# Tuning a minibinder against a YhcH/YjgK/YiaL family protein

The starting design was an 87-residue helical minibinder, set against a YhcH/YjgK/YiaL family protein from Proteiniclasticum, or possibly one domain of it.

Target: MITDNLSQITKYHFDNKNLNEALAFLASHPWNELEKRRYDIKGEEIFLLYQEKVQEPLDTLRYEVHHQYVDIHFTVKGLNLIRSTPRENLVNATVYDEKNDFYLGDYEGEAYTDAYLGEGMFALYFPEDAHLGNATLGEKTSVEKYVMKVKVSG

Starting design: VSSSTEEAFEERRRYLQLVIARTRQFLAALQADPSATPAKIERIQRDLQFFQDMFQDEERQYRRYLASGGSGSSSDDDDRRYRRYYQ

Modelled complex:
């Protein structure tokens, strides 16, 4: 996983065409000027989703894994907590849903990373990164965020 | 052509029936476990409801496909493919 300020987005480059095109969109579109809607940047290969979420207690949520897409989460209002751990740490995994590109699992150990994403901060999750989002360790609050989905399987 | 689409719906039905059954078994085991926390039980209850809702949505899509004489598309509800785990 990677986390940084979106102001630093131009320092990242990957050996993947879709990822670099996604980064170019983020570099050319100020995060605080985006419209609250879906953007279809490159068909189903690259798209951006606007979300408003009420956080839930972290211990009531499961980790998710994607095989075909990288997730890039960034916050536009509030503070978004996302916990991540290597996907090999998950137990009680559901059968992979190939149509929707996910499976769910649990991790009760201490080998995790917490990303508290403030306004204009991003986190990037590869297929190897199990992540658990829209979480709180305290009071429930609301968060406004975007998730960029970037297809990397192909 | 239509048999390939029907096979895709049937494969999804089998997948969701399997996942729902496994989730019910896991939930029953957790509810019988004195060490299981309410939060852990709620976690799996949410999963069960999510997969049951997904099953109902996909059964509705299949019924629409059959009512159209098999000319419909499995991609006509893009918003439903991007639920909380894709968003």
């Amino acid at each position: 996983m990677i986390t940084d300020n979106l102001s630093q987005i131009t320092k990242y480059h990957f050996d993947n065409k879709n990822l670099n095109e996604a980064l170019a969109f983020l570099a050319s579109h100020p995060w605080n000027e985006l419209e609250k809607r879906r953007y279809d940047i490159k068909g189903e290969e690259i798209f951006l989703l606007y979300q408003e979420k009420v956080q839930e207690p972290l211990d009531t949520l499961r980790y998710e894994v994607h095989h075909q897409y990288v997730d890039i989460h960034f916050t536009v209002k509030g503070l978004n907590l996302i916990r991540s751990t290597p996907r090999e740490n998950l137990v009680n995994a559901t059968v992979y849903d190939e149509k929707n590109d996910f499976y769910l699992g649990d991790y009760e150990g201490e080998a995790y990373t917490d990303a508290y994403l403030g306004e204009g901060m991003f986190a990037l999750y590869f297929p190897e990164d199990a992540h658990l989002g829209n979480a709180t360790l305290g009071e429930k609050t609301s968060v406004e965020k975007y998730v960029m989905k970037v297809k990397v399987s192909g | 052509v239509s048999s390939s689409t029907e096979e895709a719906f049937e494969e999804r039905r089998r997948y969701l029936q399997l996942v729902i059954a496994r989730t019910r078994q896991f939930l029953a085991a957790l509810q019988a476990d004195p060490s299981a926390t309410p939060a852990k039980i709620e976690r799996i209850q949410r999963d069960l409801q999510f997969f049951q809702d997904m099953f109902q949505d996909e059964e509705r899509q299949y019924r629409r496909y059959l009512a159209s004489g098999g000319s419909g598309s499995s991609s006509d509800d893009d918003d439903r493919r991007y639920r909380r785990y894709y968003q």

The binder's first helix lay along the target loop from V95 to K99. Its second helix formed salt bridges with target E56, R62, K99, D106 and E108, and covered target F102 with nonpolar side chains. All structures here came from models, and the binding effects were predicted by assessing those interfaces, without any measurement.

## The charged patches and the binder's tail

The first design combined R12→V and R46→K in the binder, and was expected to reduce affinity sharply. R12 had paired with target D97, and R46 with target E56. Valine removes the charge and lysine offers fewer hydrogen bonds than arginine, but no reliable binding arrangement emerged to show which mattered.

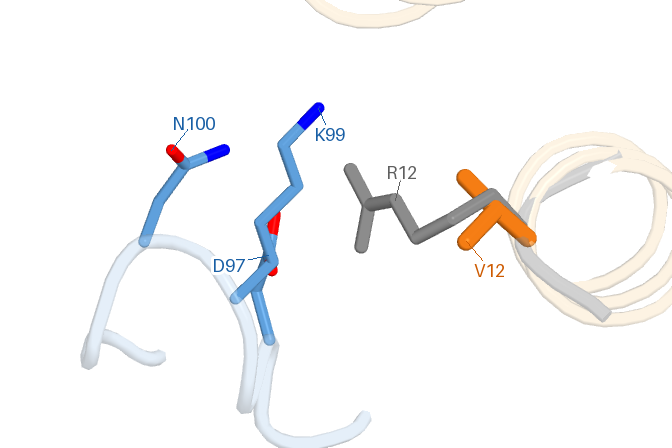
R12→V laid onto the earlier pose near target D97, K99 and N100, with the old side chain gray, the new one orange and target residues blue. Throughout, dashed lines are the polar contacts of just the one model drawn; some don't hold up in repeat predictions, and the text doesn't count them.

Y15→N with Y86→D gave a predicted loss. Binder Y15 had rested against target V95, Y96 and D97 and hydrogen-bonded to the V95 backbone, whereas the smaller asparagine only touched V95. D86 traded contact with target K149 for a probably repulsive position near target E64. The binder also shifted, breaking its R12 salt bridge.

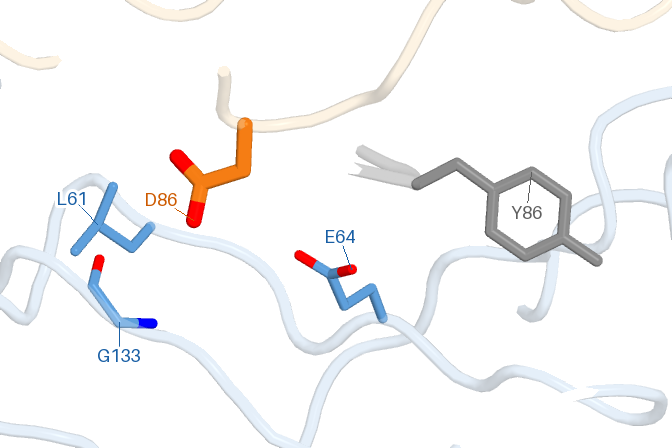
Y86→D near target L61, E64 and G133, with the old binder laid onto the new pose.

D47→E and Y85→S were also expected to reduce affinity. The longer glutamate kept the salt bridge to target R62 and reached target L104. However, serine gave up the tyrosine's contact with target F102, and binder F51 left target T94, so thinner packing may have been the cost.

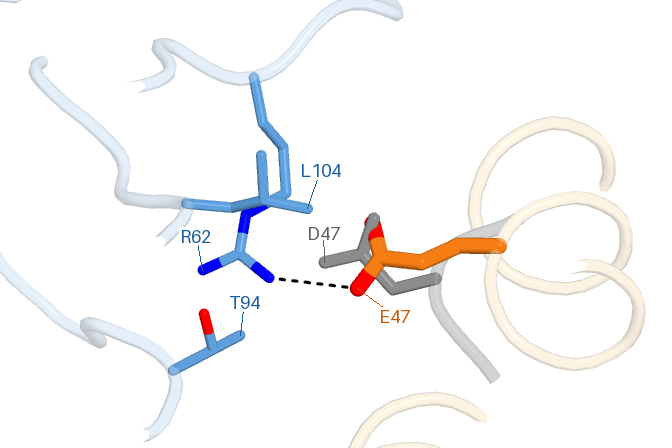
D47→E beside target R62, T94 and L104.

## Around target F102 and V95

A large predicted loss followed F51→Y and M54→I, and the complex could no longer be placed with confidence. Binder F51 had nestled among target T94, F102 and L104, while M54 leaned on F102. This largely nonpolar patch may have poorly accommodated an added hydroxyl or a stiffer, branched side chain.

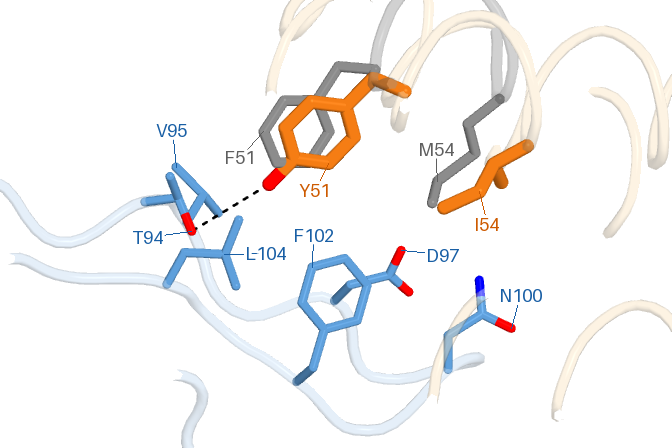
F51→Y and M54→I near target T94, V95, D97, N100, F102 and L104.

Pairing R12→K with F51→H was expected to reduce affinity greatly, again with no dependable pose. Lysine preserved the charge that had faced target D97, while histidine put a smaller, polar ring into the nonpolar patch. Suspicion fell on binder position 51, though neither substitution there was tested alone.

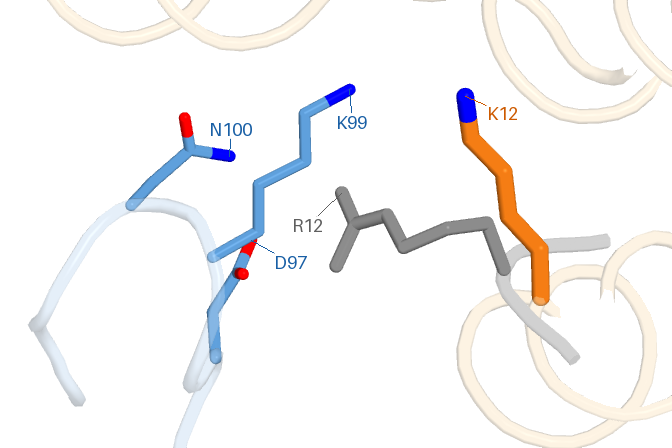
R12→K beside target D97, K99 and N100.

L18→I and F50→Y produced a steep predicted loss. Binder L18 had only grazed target V95, and F50 had sat against target F102. The modelled pose became uncertain, and the old contacts did not explain why such modest mutations cost so much.

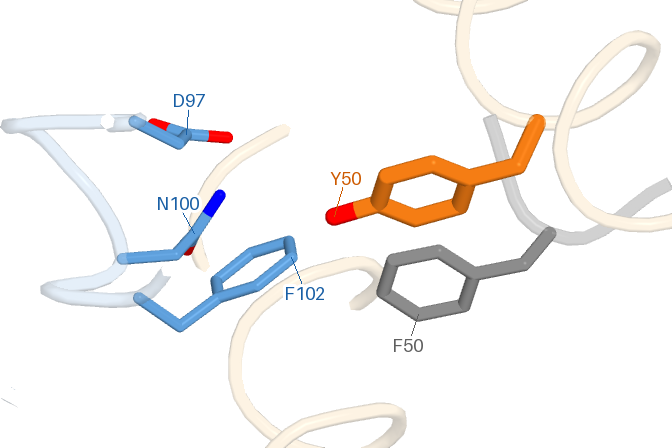
F50→Y near target D97, N100 and F102.

For R12→E with Y82→R, the result was a predicted loss. Glutamate gained a hydrogen bond to target N100, but replaced the salt bridge to target D97 with a pairing of like charges, a plausible penalty. Binder position 82, previously brushing target R38, E44 and F47, made no lasting contact as arginine.

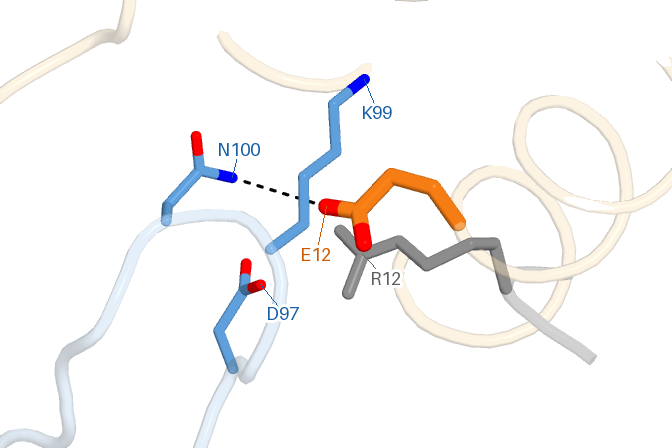
R12→E beside target D97, K99 and N100.

Y15→I and E58→W were expected to reduce affinity severely, and left the binder without a trustworthy placement. Isoleucine lacks the broad ring and hydroxyl that Y15 had offered the target's V95 loop. Tryptophan cannot reproduce E58's salt bridge to target K99. Either could have been responsible. The starting sequence remained the best design so far.

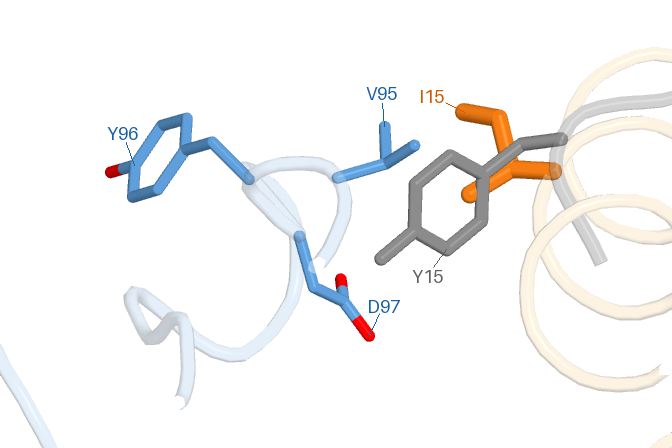
Y15→I against target V95, Y96 and D97.

## The polar rim, from target E56 to D106

F26→R together with Q87→N brought a predicted gain. Binder F26 had simply rested on target N92. Arginine kept that contact, hydrogen-bonded to the N92 backbone and formed a salt bridge with target D106, which may have outweighed its proximity to the positive target R62. At the binder's tip, N87 touched the target only lightly, as Q87 had. Both mutations were carried forward in the best design so far.

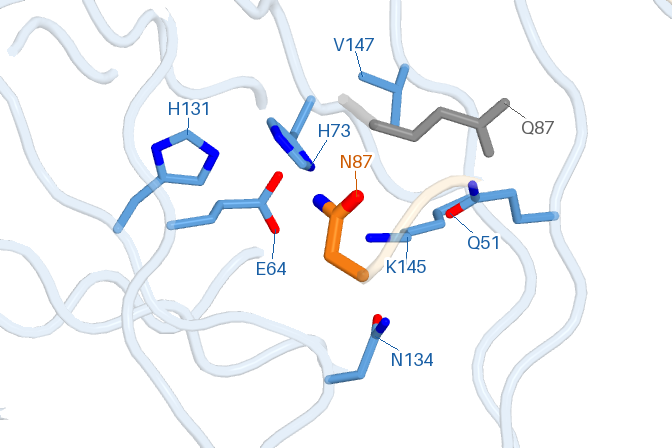
Q87→N near target Q51, E64, H73, H131, N134, K145 and V147, with the old binder laid onto the new pose.

On that background, R46→Y and R80→S led to a large predicted loss and no convincing pose. Binder R46 had paired with target E56 and hydrogen-bonded to the T60 backbone. R80, in the third helix, had paired with target D40. Both replacements removed a positive charge facing an acid, which probably hurt.

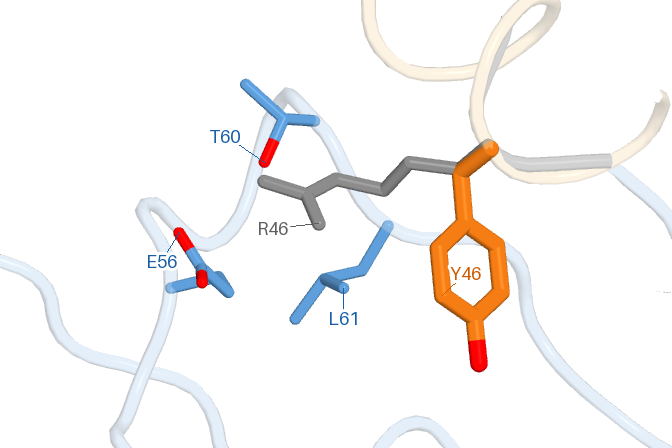
R46→Y laid onto the earlier pose near target E56, T60 and L61.

R12→H and E42→T were expected to enhance affinity. Histidine exchanged the salt bridge to target D97 for a hydrogen bond and close packing, and still touched target K99 without opposing its charge. Threonine kept the contact with target T60 while removing a negative charge near target E56. Relief of repulsion at either site may have helped, and both mutations joined the best design so far.

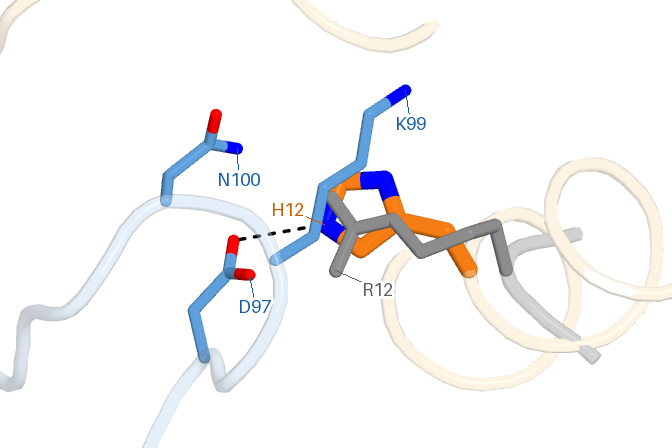
R12→H beside target D97, K99 and N100.

## The central patch and the periphery

F50→M with G72→V left predicted affinity essentially unchanged, and neither was kept. Methionine lay against target F102 as phenylalanine had, suggesting that a nonpolar side chain could serve without a ring. Binder position 72 had no persistent target contact before or after.

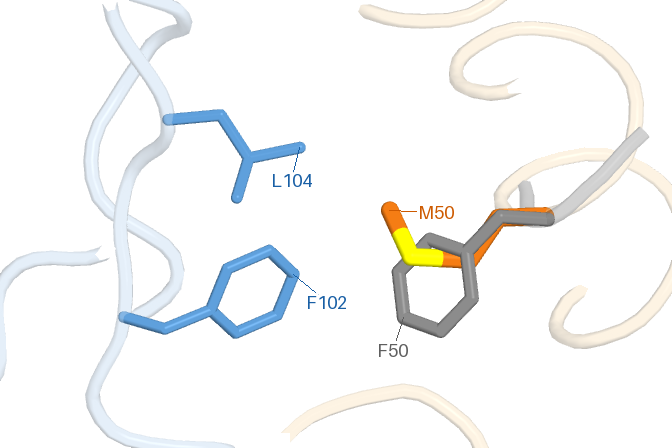
F50→M beside target F102 and L104.

S4→A and Y86→P made little predicted difference and were also set aside. Binder position 4 stayed off the interface. Y86, which by now touched target R62 and L104 and hydrogen-bonded to the R62 backbone, gave way to a proline resting on target E64. Binder R80 also lost its salt bridge to target D40, so these contacts appeared dispensable.

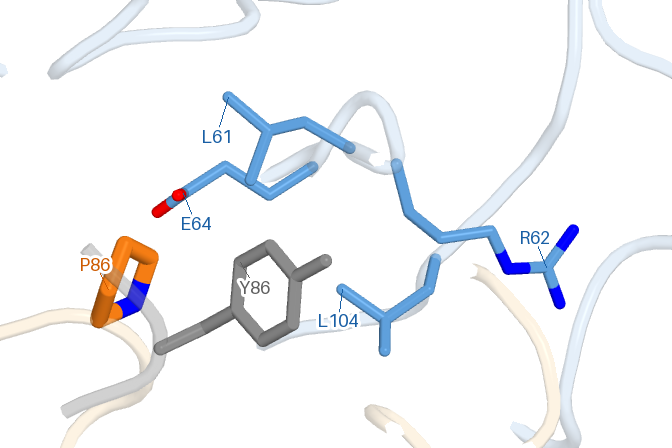
Y86→P near target L61, R62, E64 and L104.

A predicted loss came with R26→V and E58→A. The short, uncharged replacements no longer engaged the target, removing binder R26's salt bridge to target D106 and E58's to target K99, and the pose shifted. This fitted a useful role for those charges, without separating their contributions.

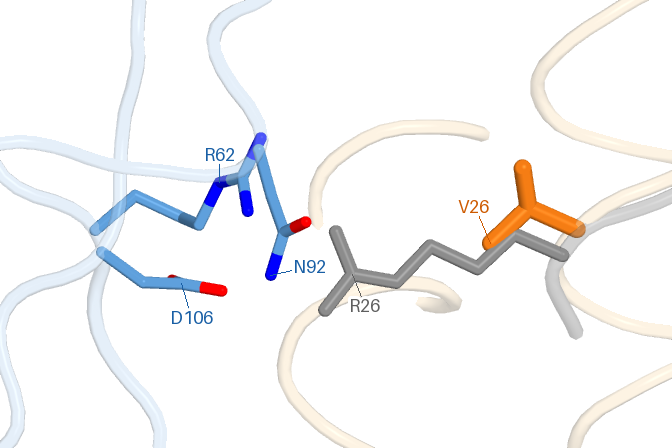
R26→V near target R62, N92 and D106.

With T5→D and D76→E, expected affinity stayed about the same. Neither binder position made sustained contact with the target in either form, and the mutations were not retained.

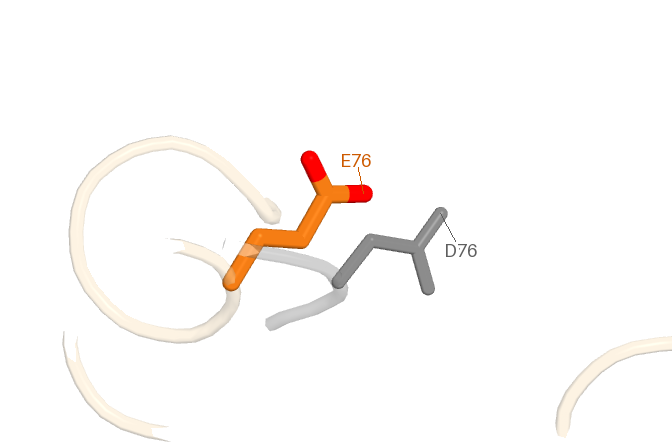
D76→E, with no target residue close enough to be drawn.

## What this target wants

The best design overall carried R12→H, F26→R, E42→T and Q87→N. It had a confidently modelled interface and a large predicted gain over the start.

Final design: VSSSTEEAFEEHRRYLQLVIARTRQRLAALQADPSATPAKITRIQRDLQFFQDMFQDEERQYRRYLASGGSGSSSDDDDRRYRRYYN

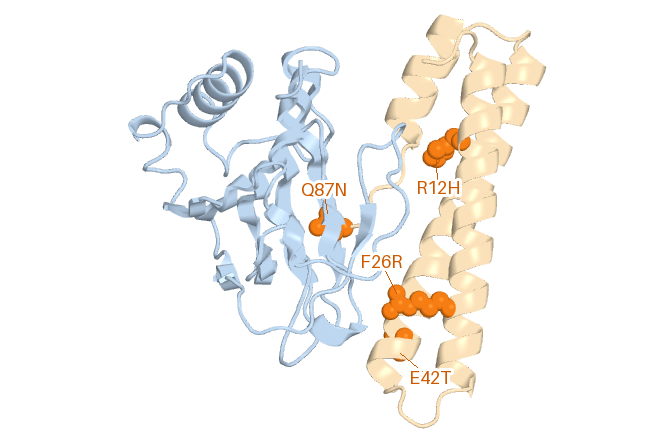
The whole final complex, with the target pale blue, the binder pale orange and side chains that differ from the start as orange spheres.

Because mutations came in pairs, the preferences at single positions are inferences. The predictions favored a nonpolar center of binder F51, M54 and either phenylalanine or methionine at 50, covering target F102. Beside it, they favored tyrosine at binder position 15 along the V95 loop.

Around that center, they favored complementary charges: binder R26 and R43 toward target D106, R46 toward target E56, D47 toward target R62, and E58 toward target K99. Histidine suited binder position 12, between the opposite charges of target D97 and K99, and neutral threonine suited position 42.

The predictions argued against polar rings at binder positions 50 and 51, smaller residues at 15, replacing R46, and acids placed near target D97, E56 or E64. Mutations at positions away from the interface offered no predicted benefit.